# Editing a nanobody against an ArsR/SmtB family transcription factor

The nanobody in this study covered a surface of strands and loops, bordered by a helix, on an ArsR/SmtB family transcription factor from Lactobacillaceae. The patch mixed charged side chains with nonpolar ones. Every structure and binding outcome here is a prediction from a modelled interface, not a measurement.

Target sequence: MKKQTQATEASINVFKALADPIRLAIIRYLRQHDQALSCGEIGQAMQISKTSGSYHFKILQEAGLITVRKVGREKFVKLDRVTFDHYLIHFWQNL

Starting nanobody: QVQLQESGGGLVQAGGSLRLSCTVSGRDFNDGITGWFRQAAGKGREFVAAMDLSDGTTYHTDSVKGRFTISKDSAKNTMYLQMNSLKPEDTAVYYCAHQPEYYTDFDLENLKNWGQGTQVTVSS

This is the structural model for those sequences.
């Protein structure tokens, strides 16, 4: 594996994670609420099963777009704006 | 090593309010998560509310959302839990806890830094 391609792979993973209507809806919902939200609350809002929700959260988390943390007995999801700013705001300028 | 000191517990009527304080010492109060658990008689500790000290993100269990507000005063190294619209079900010993490691879970299995607890009793 060549280490010089890691930044490019991370950028591709961000775009792949955003290229899904459910994952975009999750991101919009998180942005509107300005707090960490439980996975259960997000799943209800998106009208998706626990299995489908976990699949989408894993993809978003692996792309660095959300942080998932267990607080008490619940998993909470928070939007990671730093990843958006790093890969998306300057995307055009860095091509 | 972090040391935590709670205060502000007491007896209050249903519908009333209390403010709990947790003073944090021995470490920098700008990182990690500090928050509150509670333990009713005969039950396990359950999560109430917490704040990520680095960015101010708050977490609340569903049963207290809209009634309890967590805040901090960085000049005093103090975390507050404002408890409004109190119910008899909120009666418990309230414990402050701190997780200094940024990405470690904030749960009973991983929390090592606890206060002594303060009793909150809500009469009907």

Residues are numbered sequentially along each chain, not by an antibody scheme. Each mutant was compared with the parent sequence, meaning the best design up to that point. The starting nanobody had no reliably modelled position on the target.

## Mutant 1

Thr57Glu + Asp105Glu, in the binding loops CDR2 and CDR3, reduced predicted binding. The edits added a negative charge and lengthened an existing acidic side chain. Neither parent nor mutant docked convincingly, so contacts could not explain the loss.

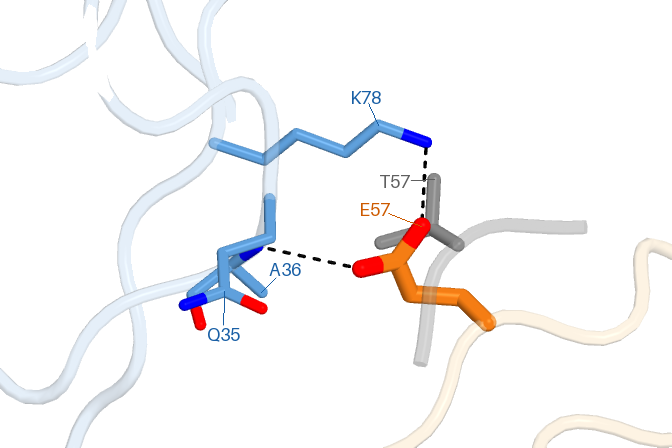
Thr57Glu near target Gln35, Ala36 and Lys78, with the old side chain gray, the new one orange and target residues blue. In every panel, a dashed line is a polar contact in that particular model; the text follows the consensus of the predictions, so the two can differ.

## Mutant 2

Ile33Val + Asp55Arg came out behind in the prediction. A nonpolar CDR1 side chain shrank and a CDR2 charge was reversed, but the complex remained too uncertain to interpret.

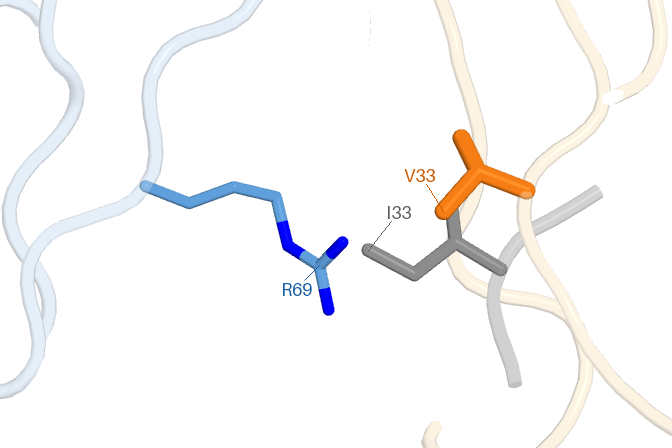
Ile33Val near target Arg69.

## Mutant 3

Phe106Tyr, in CDR3, improved predicted binding. The nanobody now took a definite position, with Tyr106 resting against target Val71 and forming backbone-to-backbone hydrogen bonds with target Lys70 and Gly72. These bonds did not use the added hydroxyl, so its benefit was not directly explained. This mutant became the parent sequence.

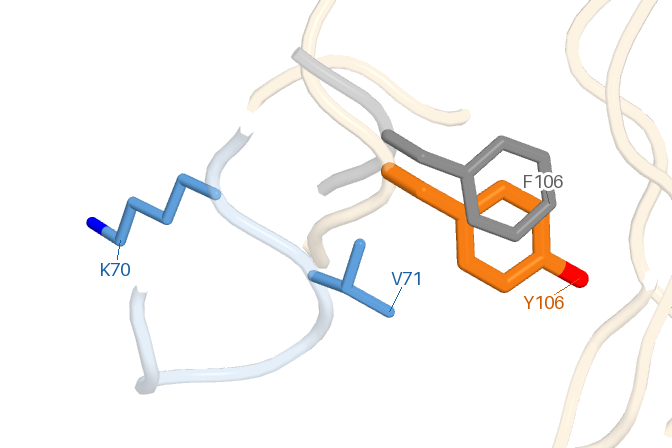
Phe106Tyr with target Lys70 and Val71.

## Mutant 4

With Ile33Trp + Asp52Asn + Thr104Trp, one edit in each CDR, predicted binding was greatly reduced. In the parent, Ile33 lay against target Arg69, Thr104 grazed it, and Asp52 formed a salt bridge with target Lys78. The mutant had no dependable docking position. Crowding by the tryptophans or loss of the acidic charge could have been responsible.

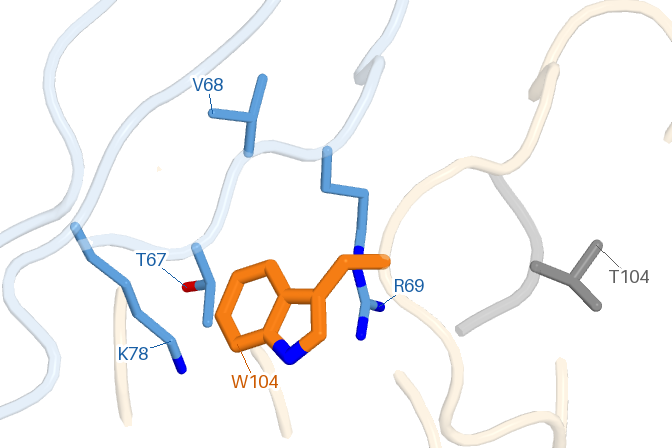
Thr104Trp, laid onto the earlier design's pose, with target Thr67, Val68, Arg69 and Lys78.

## Mutant 5

Ile33Trp + Tyr59Val fell far behind in the prediction. The ring of Tyr59, in CDR2, had covered target Ala36, Val71 and Phe76, a nonpolar patch that valine would struggle to span. The modelled complex became unreliable, although the bulky replacement for Ile33 beside target Arg69 may also have contributed.

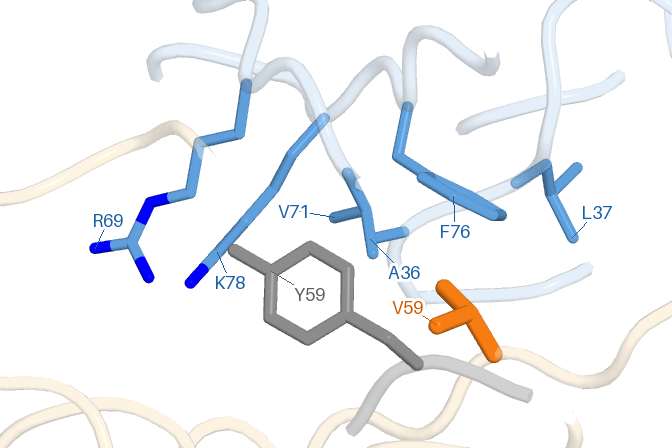
Tyr59Val with target Ala36, Leu37, Arg69, Val71, Phe76 and Lys78.

## Mutant 6

The CDR3 pair Glu101Ser + Asp107Thr came out ahead in the prediction. Position 101 made no lasting target contact in either form. Asp107 had formed a salt bridge with target Lys70 and touched Gly72, whereas Thr107 simply lay against Lys70. Elsewhere, Tyr59 gained a hydrogen bond to target Arg69, and Asp52 lost its bridge to target Lys78.

Exposed salt bridges compete with water and can be worth little, which may explain why these were dispensable. Both edits were carried forward.

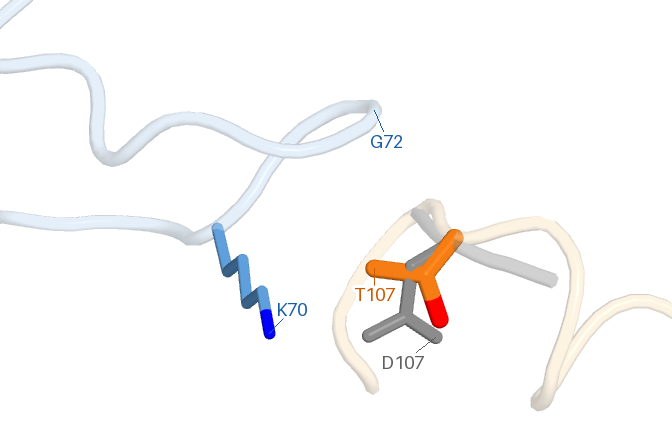
Asp107Thr with target Lys70 and Gly72.

## Mutant 7

Asp105Trp, in CDR3, sharply reduced predicted binding. Aspartate had both leaned on target Lys70 and hydrogen-bonded to its backbone. Tryptophan kept the packing but lost the bond. As this edit stood alone, it suggested that bulk could not substitute for a short, polar side chain here.

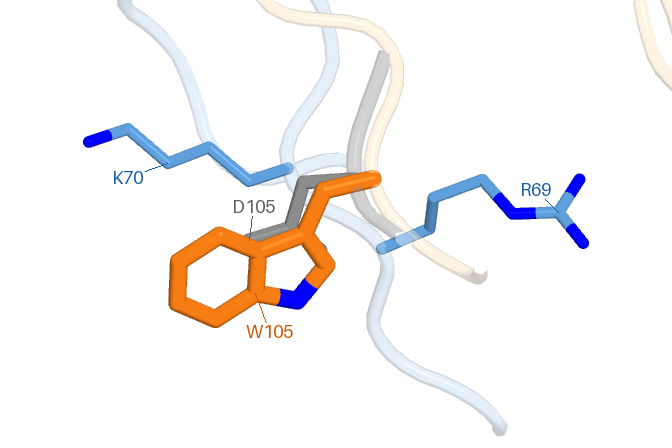
Asp105Trp with target Arg69 and Lys70.

## Mutant 8

Predicted binding improved with Asp28Thr + Gly56Asp + Thr57Val. Positions 28 in CDR1 and 56 in CDR2 had no persistent target contact before or after. Thr57 had hydrogen-bonded to target Lys78, while the similarly sized but nonpolar Val57 nestled against target Gln35, Ala36 and Lys78. Asp52 regained its bridge to that lysine, and Tyr59 lost its bond to target Arg69.

Better packing was a plausible cause, though no edit was isolated. All three entered the parent sequence.

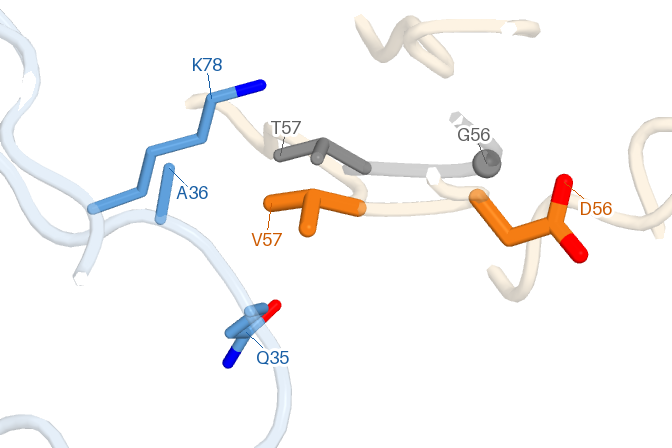
Thr57Val and Gly56Asp with target Gln35, Ala36 and Lys78.

## Mutant 9

Val57Asn + Tyr103Gly + Asp105Asn came out far behind in the prediction. Polar Asn57 only brushed the residues valine had packed against. The Asp52 bridge to target Lys78 and a backbone hydrogen bond between Thr58 and target Ala36 disappeared, although Tyr59 regained its bond to target Arg69.

In CDR3, position 103 still grazed target Arg69, and Asn105 retained aspartate's contacts. The changes thus pointed toward a loosened CDR2, though glycine's flexibility or the missing charge at 105 might also have mattered.

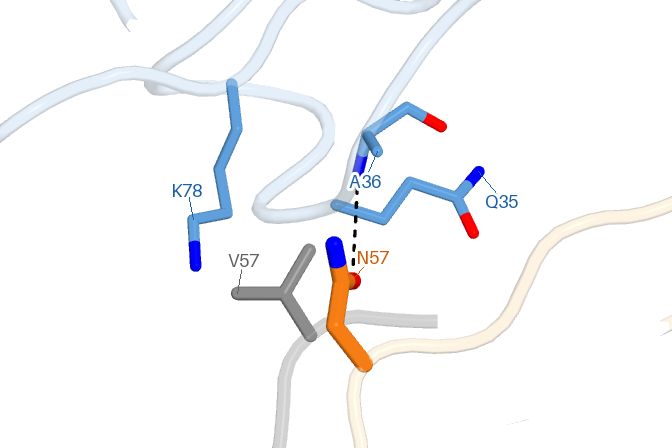
Val57Asn with target Gln35, Ala36 and Lys78.

## Mutant 10

Tyr103Asp + Thr104Tyr, in CDR3, improved predicted binding. Position 103 gave up its light contact with target Arg69, and position 104 kept its backbone hydrogen bond to that residue. Neighbouring Tyr102 now packed against the arginine, while Asp52 lost a salt bridge to it.

The pair may have helped indirectly, by settling the loop around Arg69, whose flat charged group suits an aromatic partner. Both edits were kept.

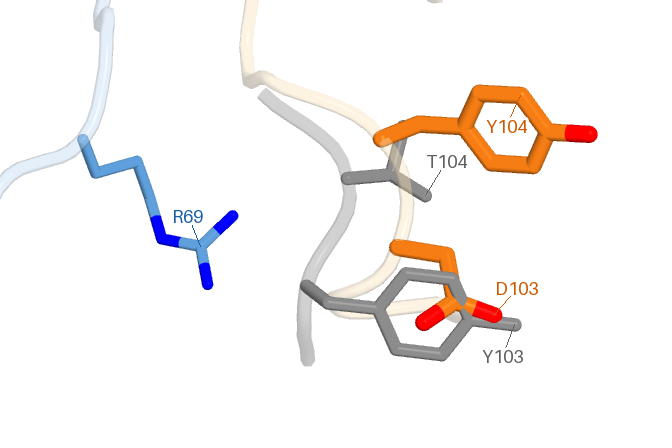
Thr104Tyr and Tyr103Asp with target Arg69.

## Mutant 11

After the CDR3 edits Tyr106Glu + Thr107Trp, predicted binding was much reduced. Glu106 lost the tyrosine's backbone bonds and packing, and Trp107 lay on target Val71 instead of Lys70.

The wider interface shifted too. Framework Phe47 moved from target Gly72 to Phe76, Tyr59 moved from target Val71 to Arg69, and Ile33 left that arginine as Asp52 bridged to it. Side-chain edits had apparently disturbed the alignment that backbone pairing required.

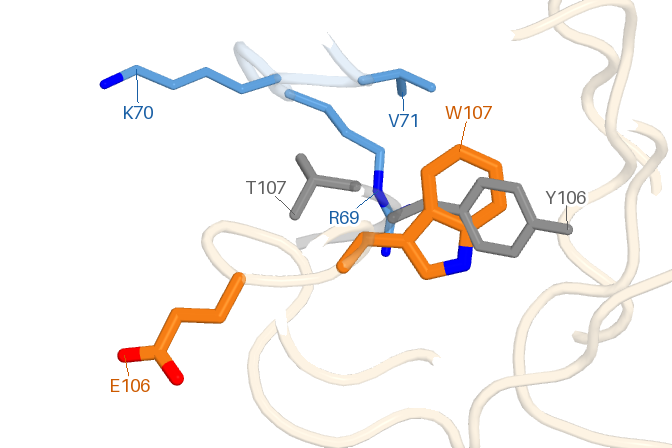
Tyr106Glu and Thr107Trp with target Arg69, Lys70 and Val71, the old binder laid onto the new pose.

## Mutant 12

Ile33Ser + Tyr59Phe + Asp105Tyr greatly reduced predicted binding. The edits shrank the side chain beside target Arg69, removed the hydroxyl from the ring on the nonpolar patch, and replaced the aspartate bonded to target Lys70. No trustworthy complex emerged, so their effects could not be separated.

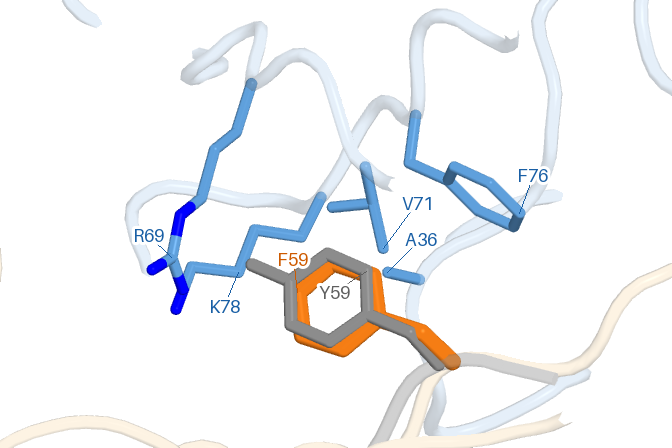
Tyr59Phe with target Ala36, Arg69, Val71, Phe76 and Lys78.

## Mutant 13

Tyr59Trp + Asp105Ser finished far behind in the prediction. The mutant no longer docked consistently. Tryptophan may have fitted poorly over target Ala36, Val71 and Phe76, or serine may have failed to reproduce aspartate's bond to the target backbone.

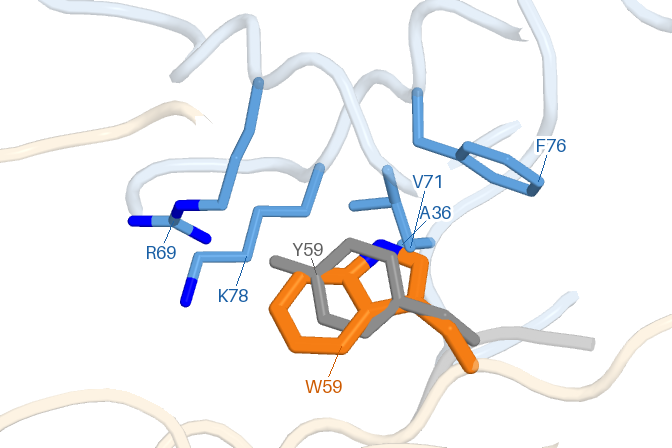
Tyr59Trp with target Ala36, Arg69, Val71, Phe76 and Lys78.

## Mutant 14

Asp55Val, in CDR2, left predicted binding greatly reduced. Asp55 had formed a salt bridge with target Lys78, which valine cannot do, and the nanobody's placement became uncertain. Unlike the bridges given up in mutant 6, this one appeared important, consistent with the setback when Asp55Arg was included in mutant 2.

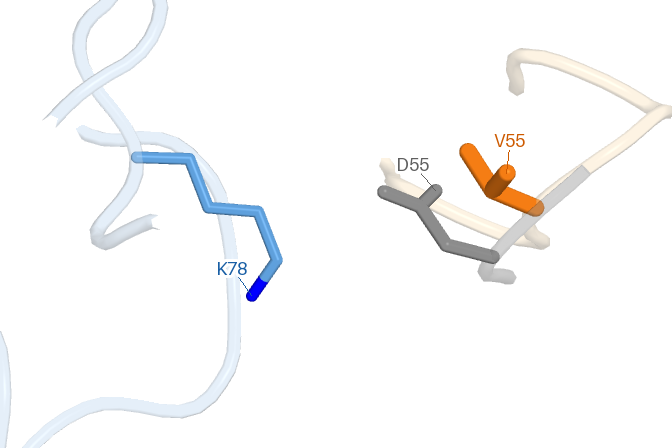
Asp55Val with target Lys78.

## Mutant 15

Thr58His + Asp105Glu came out far behind in the prediction. His58, in CDR2, preserved the backbone bond to target Ala36. Glu105 still touched target Lys70 but lost the hydrogen bond, and Tyr102 stopped packing on target Arg69. Since glutamate kept the charge, side-chain length seemed to matter at 105, though histidine could have shared the cost.

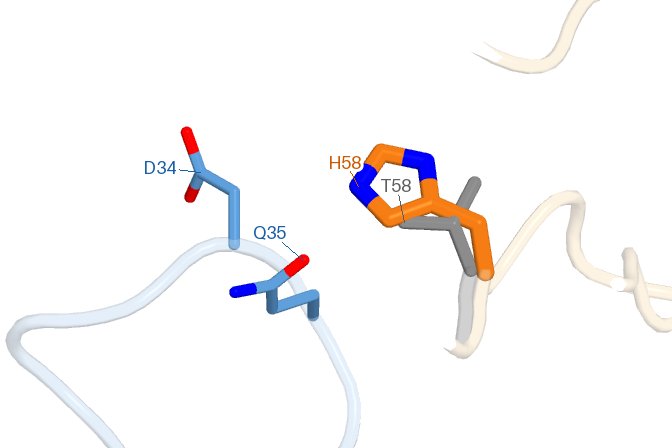
Thr58His with target Asp34 and Gln35.

## Mutant 16

Predicted binding was sharply reduced by Asp105Arg + Thr107Ser in CDR3. Arg105 made no sustained target contact, perhaps repelled by target Arg69 and Lys70, and the smaller Ser107 only skimmed target Lys70 and Gly72. Tyr102 lost its packing and backbone bond with target Arg69, and Phe47 slid from target Gly72 to Phe76. New links from Asp52 to target Arg69 and Thr61 to target Glu74 did not compensate.

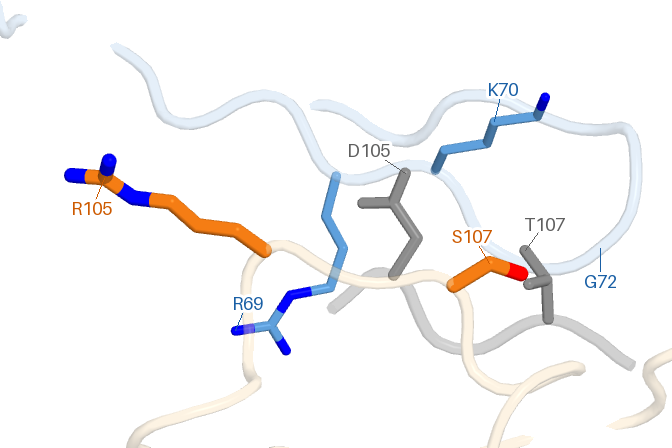
Thr107Ser and Asp105Arg with target Arg69, Lys70 and Gly72.

## Mutant 17

Thr28Gly + Tyr102Ser + Asp105Pro reduced predicted binding. Position 28 stayed clear of the target. Ser102 kept the backbone bond to target Arg69 but lost the ring's packing, and Tyr104 lost its own bond there. Pro105 scarcely reached target Lys70 and made no hydrogen bond.

Asp52 gained a salt bridge and Tyr59 a hydrogen bond to target Arg69. The contacts did not make clear why this loss was milder than those of the preceding mutants.

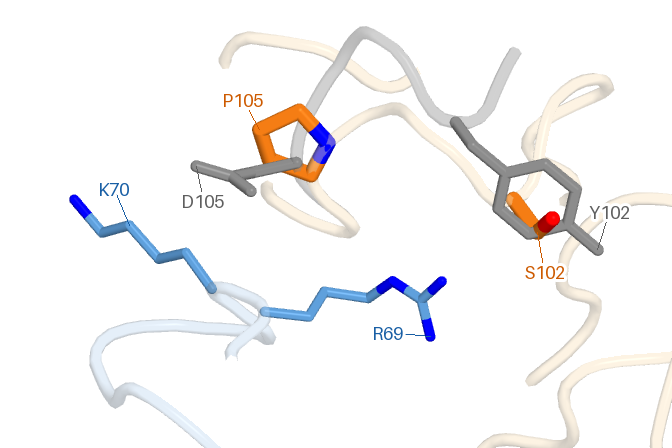
Tyr102Ser and Asp105Pro with target Arg69 and Lys70.

## What the target wants from a binder

Mutant 10 was the best design, carrying Asp28Thr + Gly56Asp + Thr57Val + Glu101Ser + Tyr103Asp + Thr104Tyr + Phe106Tyr + Asp107Thr. It came out far ahead of the start in the prediction, with a moderately confident interface.

Final nanobody: QVQLQESGGGLVQAGGSLRLSCTVSGRTFNDGITGWFRQAAGKGREFVAAMDLSDDVTYHTDSVKGRFTISKDSAKNTMYLQMNSLKPEDTAVYYCAHQPSYDYDYTLENLKNWGQGTQVTVSS

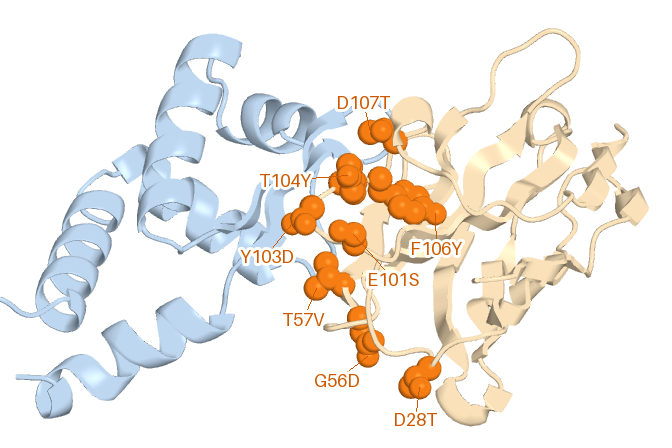
The final complex, with the target pale blue, the binder pale orange and side chains that differ from the start as orange spheres.

The predictions favored a CDR3 that lay along target Arg69 to Gly72, making backbone hydrogen bonds from positions 102, 104 and 106. Tyrosine suited 106, and Tyr102 joined Ile33 against target Arg69. Position 105 did best as a short acid bonded to the backbone of target Lys70, with a compact threonine at 107. Every mutant replacing Asp105 came out behind, though only tryptophan was tested alone.

In CDR2, the predictions favored acids facing target Lys78, especially Asp55 alongside Asp52, a small nonpolar residue at 57, and backbone pairing between Thr58 and target Ala36. Tyr59 covered target Ala36, Val71 and Phe76, while framework Phe47 lay on target Val71 and Gly72. Framework Lys65 bridged to target Glu41, and Asp62 sat near the like charges of target Glu41 and Glu74, but neither position was tested.

The clearest changes to avoid were removing the acid at 55 and adding bulk at 105. Replacing Ile33 or Tyr59 was also disfavored, though only ever in combination with other edits. Overall, the predictions favored close packing and intact backbone pairing over simply adding salt bridges.